Target, a DUF4176 domain-containing protein from Allobaculum stercoricanis: MKDFLPLGTIVTLKGGSKRVMIVGRLQQETNNQMIYDYSAVCWPEGMIDSKQVYLFNHEDLAMIWFIGYQDQEEFEVRASLERECSKLNRQSTSL

Starting nanobody, numbered sequentially along the chain: QVQLVESGGGLVQAGGSLRLSCAVSGRTVSDYGIGWFRQAPGKEREFVAGINRNDGSTYVADSAKGRFTISRDNAKNSVYLQMDSLKPEDTALYYCAATITAAVGALENENMYDYWGQGTQVTVSS

Predicted complex (target, then binder):
Amino acid sequence: MKDFLPLGTIVTLKGGSKRVMIVGRLQQETNNQMIYDYSAVCWPEGMIDSKQVYLFNHEDLAMIWFIGYQDQEEFEVRASLERECSKLNRQSTSL
Amino acid sequence: QVQLVESGGGLVQAGGSLRLSCAVSGRTVSDYGIGWFRQAPGKEREFVAGINRNDGSTYVADSAKGRFTISRDNAKNSVYLQMDSLKPEDTALYYCAATITAAVGALENENMYDYWGQGTQVTVSS
């Protein structure tokens, strides 16, 4: 089961040193139907341009600089996302 | 820390072929999406071809479709741009670039690329 990071988490990815802030989870890229664990924007610039959004998976993470805010509402959403992720993995595996 | 070095440019007659190489050092090439861009004198830099880091799917700009092929060789830590049926309009400085995003749709967007090579000149004579 994948353990999603909360929104607002600041990370670096393997191969890079630019920090990005997670703004979405279980995100689909519209044109190719691929689903990514995270969407993020540049830190500290934010979403300057809607086309400057990073998409990546949990396995791409290198370092966590800050963990976003977590409360009961976030835990409930995270549990729902983990269930959705498990359903997608079973569908992918059964094919 | 990661470095990209292009090679294989040169002078070629129209209709000829060249293979450009993008050698990656410092990091593993498969950690990146790799794109080739080109810039002719007086023009804006434009996307030519790219290869996605995760699934290795390839994308070629309309101006180069059917003529250019991009490939990756993990053993040599390199990406190649095979250019066939070259035209004088292909004359440009060619750059390879690397992006850390896994997004397929980002390959054409030069602003998503954090690491760039120095460029290699391709000149196609008539």

Every structure and binding effect described here was computed, not measured.

## Round 1: position 102

The mutation p.Ala102Pro was predicted to weaken binding. In the binder's CDR3, Ala102 had rested against target Tyr36 and formed a backbone-to-backbone hydrogen bond with target Leu55. Proline lacks an amide hydrogen and restricts the backbone, which may explain why no reliable complex emerged. The starting design remained the template.

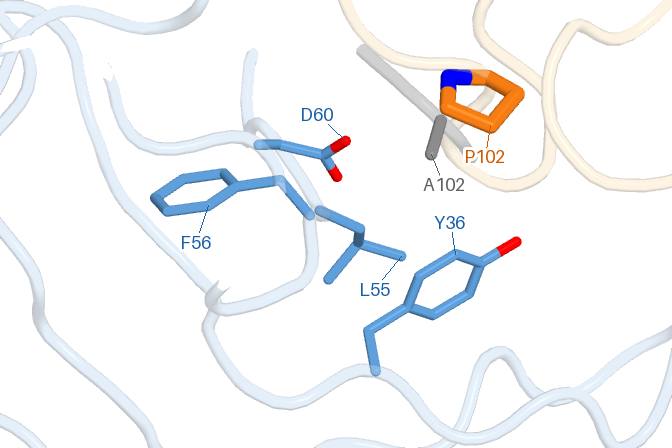
Binder p.Ala102Pro overlaid on the template's pose, with the old side chain gray, the new one orange, and target Tyr36, Leu55, Phe56 and Asp60 blue. Each close-up shows one of several predicted models, with close polar atoms joined by dashes; a bond that most other predictions lack is treated as absent in the text.

## Round 2: positions 32, 53 and 106

With p.Tyr32Ser/p.Arg53Lys/p.Ala106Leu, the binder's predicted hold on the target was looser. Tyr32 in CDR1 had touched target Gly15 and hydrogen-bonded to its backbone, Arg53 in CDR2 had formed a salt bridge with target Asp60, and Ala106 had no steady partner. Shortening either contacting side chain could have mattered, but the variant's placement was too uncertain to tell. It was discarded.

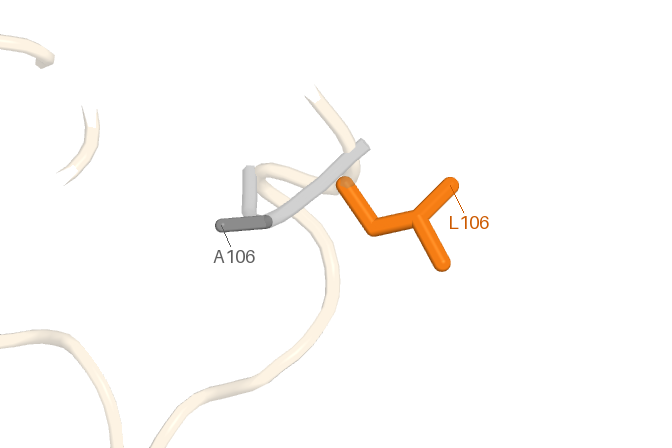
Binder p.Ala106Leu overlaid on the template's pose, with no target residue close enough to draw.

## Round 3: positions 53, 55 and 103

In silico, p.Arg53His/p.Asp55Leu/p.Ala103Ile lowered affinity. Histidine, short and mostly uncharged, was probably a poor partner for target Asp60, and isoleucine may have crowded target Leu55, where Ala103 had rested. Binder Asp55 had made no lasting contact. No dependable pose resulted, and the template stood.

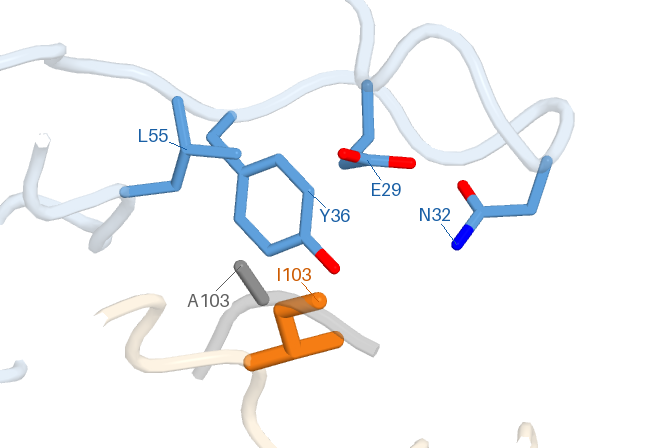
Binder p.Ala103Ile near target Glu29, Asn32, Tyr36 and Leu55.

## Round 4: positions 104 and 105

The pair p.Val104Ile/p.Gly105Ala was predicted to leave binding essentially unchanged. Ile104 kept the backbone hydrogen bond to target Glu29 and added packing against Glu29 and Asn32, while Ala105 bonded to Glu29 through its own backbone. This part of CDR3 apparently had room, but the added contacts brought no benefit, and neither mutation was kept.

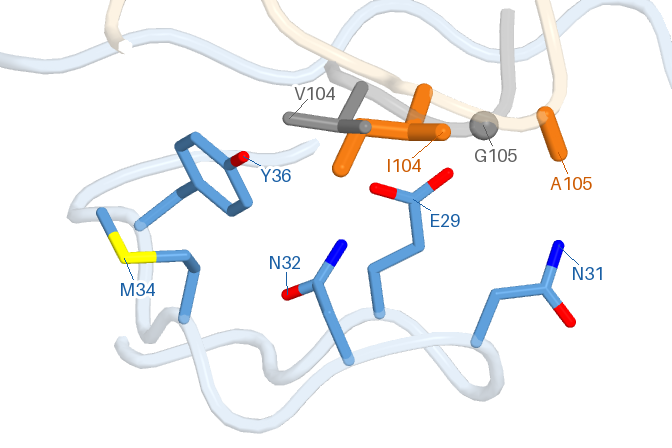
Binder p.Val104Ile/p.Gly105Ala near target Glu29, Asn31 and Asn32.

## Round 5: positions 100 and 102

After p.Ile100Leu/p.Ala102Phe, the modelled hold was looser. Ile100 had lain against target Leu13 and Tyr54. Leucine was a modest change, whereas a phenyl ring may not have fitted where Ala102 approached target Leu55. The variant could not be placed with confidence and was dropped.

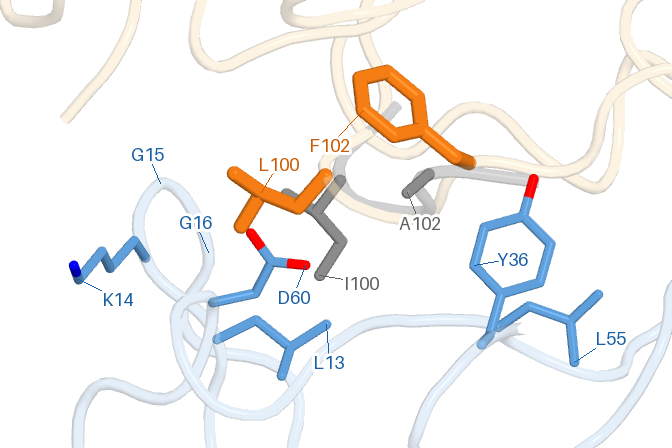
Binder p.Ile100Leu/p.Ala102Phe overlaid on the template's pose, near target Leu13, Tyr36 and Leu55.

## Round 6: position 109

In silico, p.Asn109Ser raised affinity substantially. Asn109 in CDR3 had only grazed target Lys51, whereas serine packed against target Gln52. Elsewhere, binder Ala102, Val104 and Met112 gained contacts with target Leu55, Asn31 and Val53, respectively. The smaller side chain plausibly let the whole loop settle closer. This variant became the template.

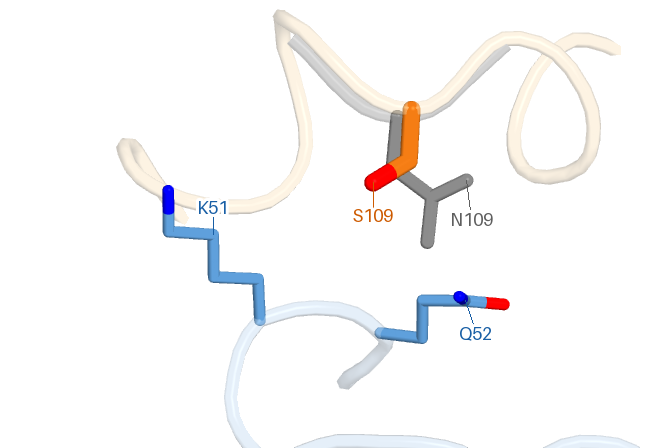
Binder p.Asn109Ser near target Lys51 and Gln52, with the old binder overlaid on the new pose.

## Round 7: positions 54, 101 and 112

The combination p.Asn54Tyr/p.Thr101Glu/p.Met112Leu was predicted to weaken binding greatly. Binder Asn54 had hydrogen-bonded to target Tyr36. Thr101 had bonded to the backbone of target Val53 and Leu55 and leaned on Tyr54, while Met112 had covered target Gln52, Val53 and Tyr54. A bulky ring or a charge in these close quarters may have been disruptive. No credible complex formed, and the template was retained.

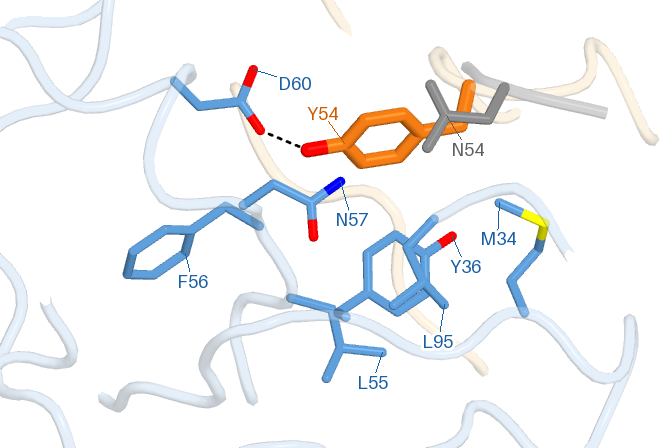
Binder p.Asn54Tyr near target Met34, Tyr36 and Leu55.

## Round 8: positions 102 and 114

With p.Ala102Val/p.Asp114Tyr, the computed hold was far looser. Branched valine may have crowded target Tyr36 and Leu55, and tyrosine may have disturbed the hydrogen bond from binder Asp114 to the backbone of target Ser17. The pose was unresolved, and both mutations were rejected.

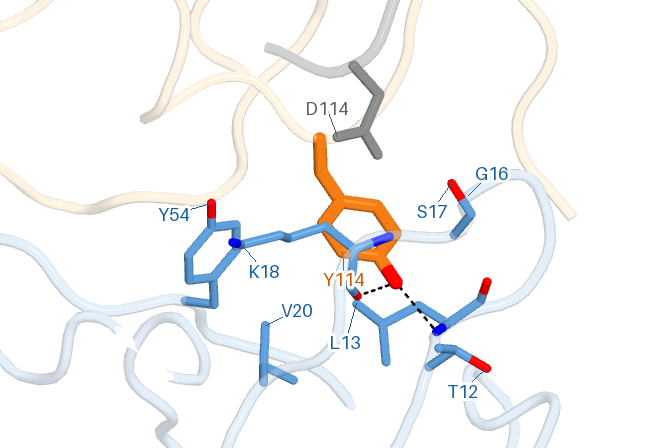
Binder p.Asp114Tyr near target Gly16, Ser17 and Lys18.

## Round 9: positions 101, 102 and 115

In silico, p.Thr101Ala/p.Ala102Gly/p.Tyr115Glu lowered affinity sharply. It removed the hydroxyl of Thr101, the methyl of Ala102 and the side chain of Tyr115, which had hydrogen-bonded to the backbone of target Gly15. Lost contacts and a more flexible loop were possible causes, though no trustworthy pose was obtained. The template was unchanged.

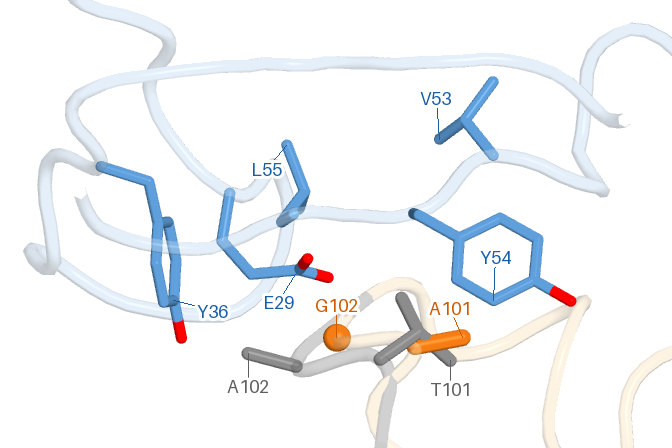
Binder p.Thr101Ala/p.Ala102Gly near target Tyr36, Val53, Tyr54 and Leu55.

## Round 10: positions 54 and 105

The pair p.Asn54Asp/p.Gly105Ile was predicted to improve binding. Asp54, similar in shape to asparagine, kept the hydrogen bond to target Tyr36 and now packed against it and Met34. Ile105 lay against target Lys51, which glycine had scarcely reached; lysine's long aliphatic stem can suit such a partner. Either mutation could have helped, and both entered the template.

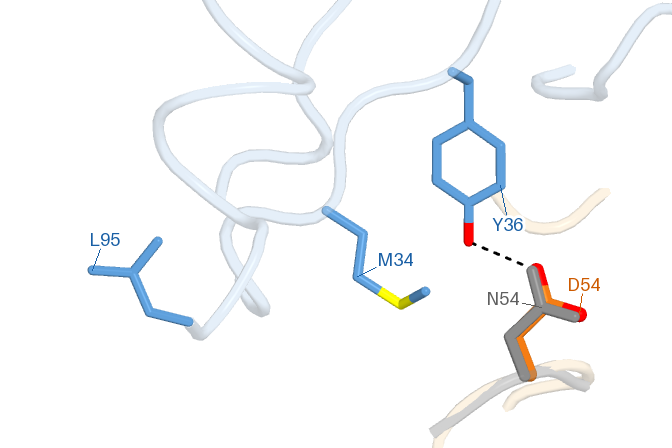
Binder p.Asn54Asp near target Met34 and Tyr36.

## Round 11: positions 99, 111 and 112

After p.Thr99Val/p.Asn111His/p.Met112Leu, the predicted hold was much looser. Val99 only brushed target Tyr54, and His111 brushed Lys18 and Gln52. Leu112 gained a backbone hydrogen bond to target Tyr54 but lost Val53. Binder Ile100 left target Gly16, while Asp114 gained contacts with Gly16 and Ser17. These mixed changes did not explain so large a decline. The variant was set aside.

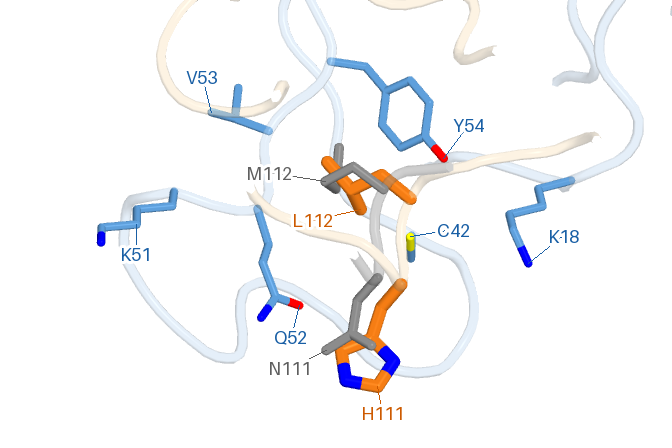
Binder p.Asn111His/p.Met112Leu near target Lys18, Gln52, Val53 and Tyr54.

## Round 12: positions 104 and 108

In silico, p.Val104Leu/p.Glu108Tyr lowered affinity markedly. Leu104 preserved valine's contacts and added target Asn32, but Tyr108 found no steady partner, whereas Glu108 had formed a salt bridge with target Lys51. Binder Ser109 now touched that lysine, while Asp54 and Asp55 lost packing against target Tyr36 and Asn32. The missing charge pair was the likeliest cause, though untested alone. The template stayed.

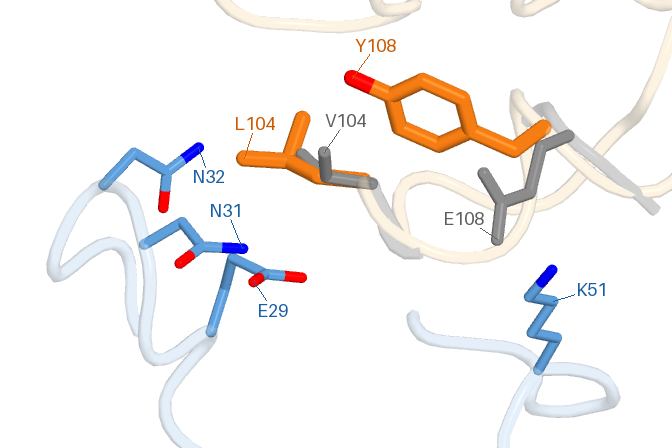
Binder p.Val104Leu/p.Glu108Tyr near target Glu29, Asn31, Asn32 and Lys51.

## Round 13: positions 111 and 112

The pair p.Asn111His/p.Met112Leu was predicted to weaken binding. Both positions kept their partners along target Gln52 to Tyr54, and binder Asp114 gained a bond to the backbone of target Ser17, so the contacts offered no explanation. The loss was smaller than in round 11, suggesting that p.Thr99Val had added a cost there. Nothing was carried forward.

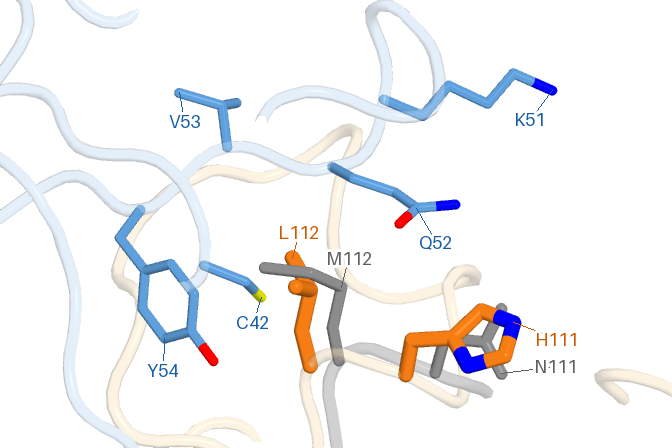
Binder p.Asn111His/p.Met112Leu near target Gln52, Val53 and Tyr54.

## Round 14: positions 52, 101 and 112

With p.Asn52Arg/p.Thr101Ala/p.Met112Leu, the modelled hold was far looser. Binder Asn52 had barely reached target Asn32. As in round 9, alanine removed a hydroxyl that probably helped Thr101 engage the target backbone at Val53 and Leu55, but the other mutations may also have contributed. No convincing pose was found, and the template remained.

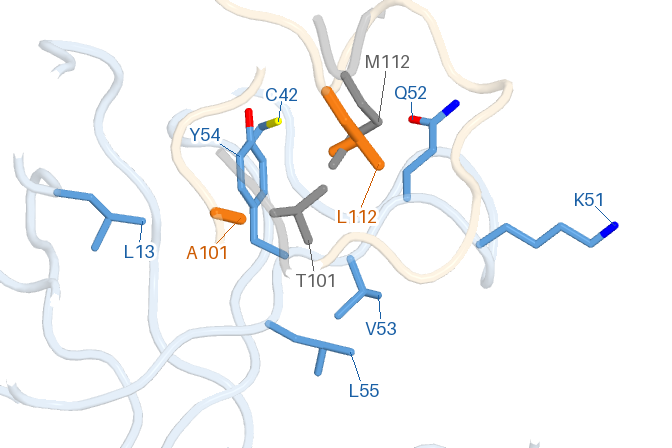
Binder p.Thr101Ala/p.Met112Leu near target Gln52, Val53, Tyr54 and Leu55.

## Round 15: positions 100 and 112

In silico, p.Ile100Met/p.Met112His lowered affinity considerably. Met100 kept target Leu13 but exchanged Gly16 and Tyr54 for Gly15, and His112 lost target Val53. Binder Asp54 and Glu108 also lost packing against target Tyr36 and Lys51. A rigid imidazole may have followed the target strand less well than flexible methionine. Neither mutation was adopted.

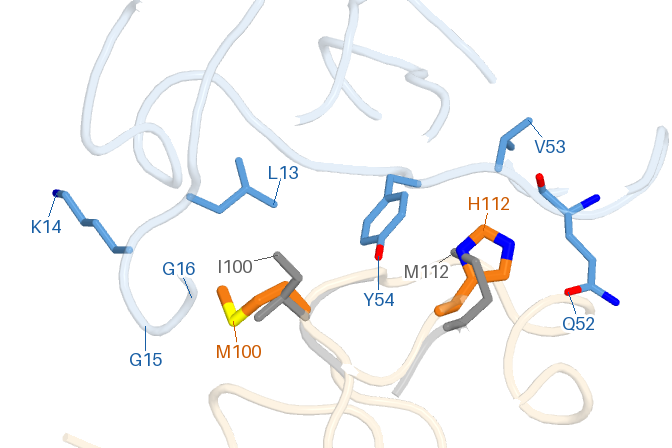
Binder p.Ile100Met/p.Met112His near target Leu13, Gly15, Gln52 and Tyr54.

## Round 16: positions 100, 105 and 115

The combination p.Ile100Asn/p.Ile105Gln/p.Tyr115Val was predicted to improve binding. Asn100 gave up target Gly16 and Tyr54, kept Leu13 and hydrogen-bonded to the backbone of Lys14. Gln105 stayed against target Lys51 and bonded to the backbone of Ser50. Val115 lost tyrosine's bond to target Gly15 and its contact with Gly16. Binder Arg27, Ser109 and Asp114 gained contacts with target Lys14, Gln52 and Ser17, respectively. Amides pairing with exposed loop backbone may have outweighed the losses, and all three mutations were kept.

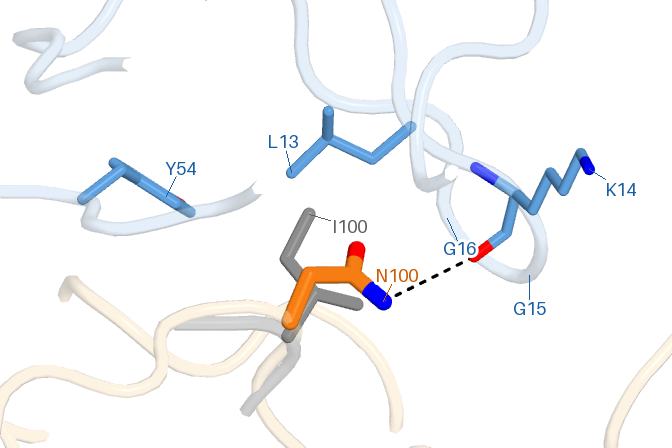
Binder p.Ile100Asn near target Leu13, Lys14, Gly15, Gly16 and Tyr54.

## What the target favors

The best design came from round 16 and differed from the start by p.Asn54Asp/p.Ile100Asn/p.Gly105Gln/p.Asn109Ser/p.Tyr115Val. It had a confidently modelled interface and was predicted to bind far better than the starting nanobody.

Final sequence: QVQLVESGGGLVQAGGSLRLSCAVSGRTVSDYGIGWFRQAPGKEREFVAGINRDDGSTYVADSAKGRFTISRDNAKNSVYLQMDSLKPEDTALYYCAATNTAAVQALESENMYDVWGQGTQVTVSS

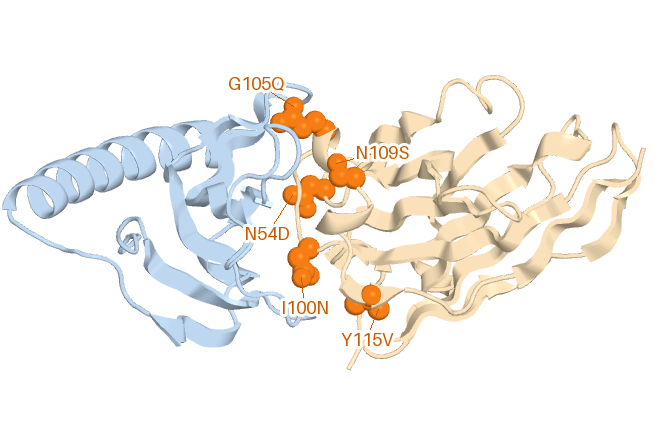
The final complex, with the target pale blue, the binder pale orange and side chains that differ from the start as orange spheres.

The predictions favored a CDR3 lying closely along target Gln52 to Leu55, with hydroxyl-bearing Thr101, small Ala102 and Ala103, and flexible Met112. Small Ser109 gave the only gain traceable to a single mutation. Around this core, they favored acidic Glu108 opposite target Lys51, basic Arg53 opposite target Asp60, and compact, polar Asp54 beside target Tyr36. Binder Tyr32, Asn100, Gln105 and Asp114 supplied hydrogen bonds to the backbone of target loops, while Val104 bonded through its own backbone to target Glu29.

The models argued against proline at binder position 102. Other replacements of Ala102, Thr101 or Met112, and changes to either salt bridge, also accompanied weaker predicted binding, although always alongside other mutations. Extra bulk at position 104 showed no benefit, and additional contacts alone did not ensure a better prediction.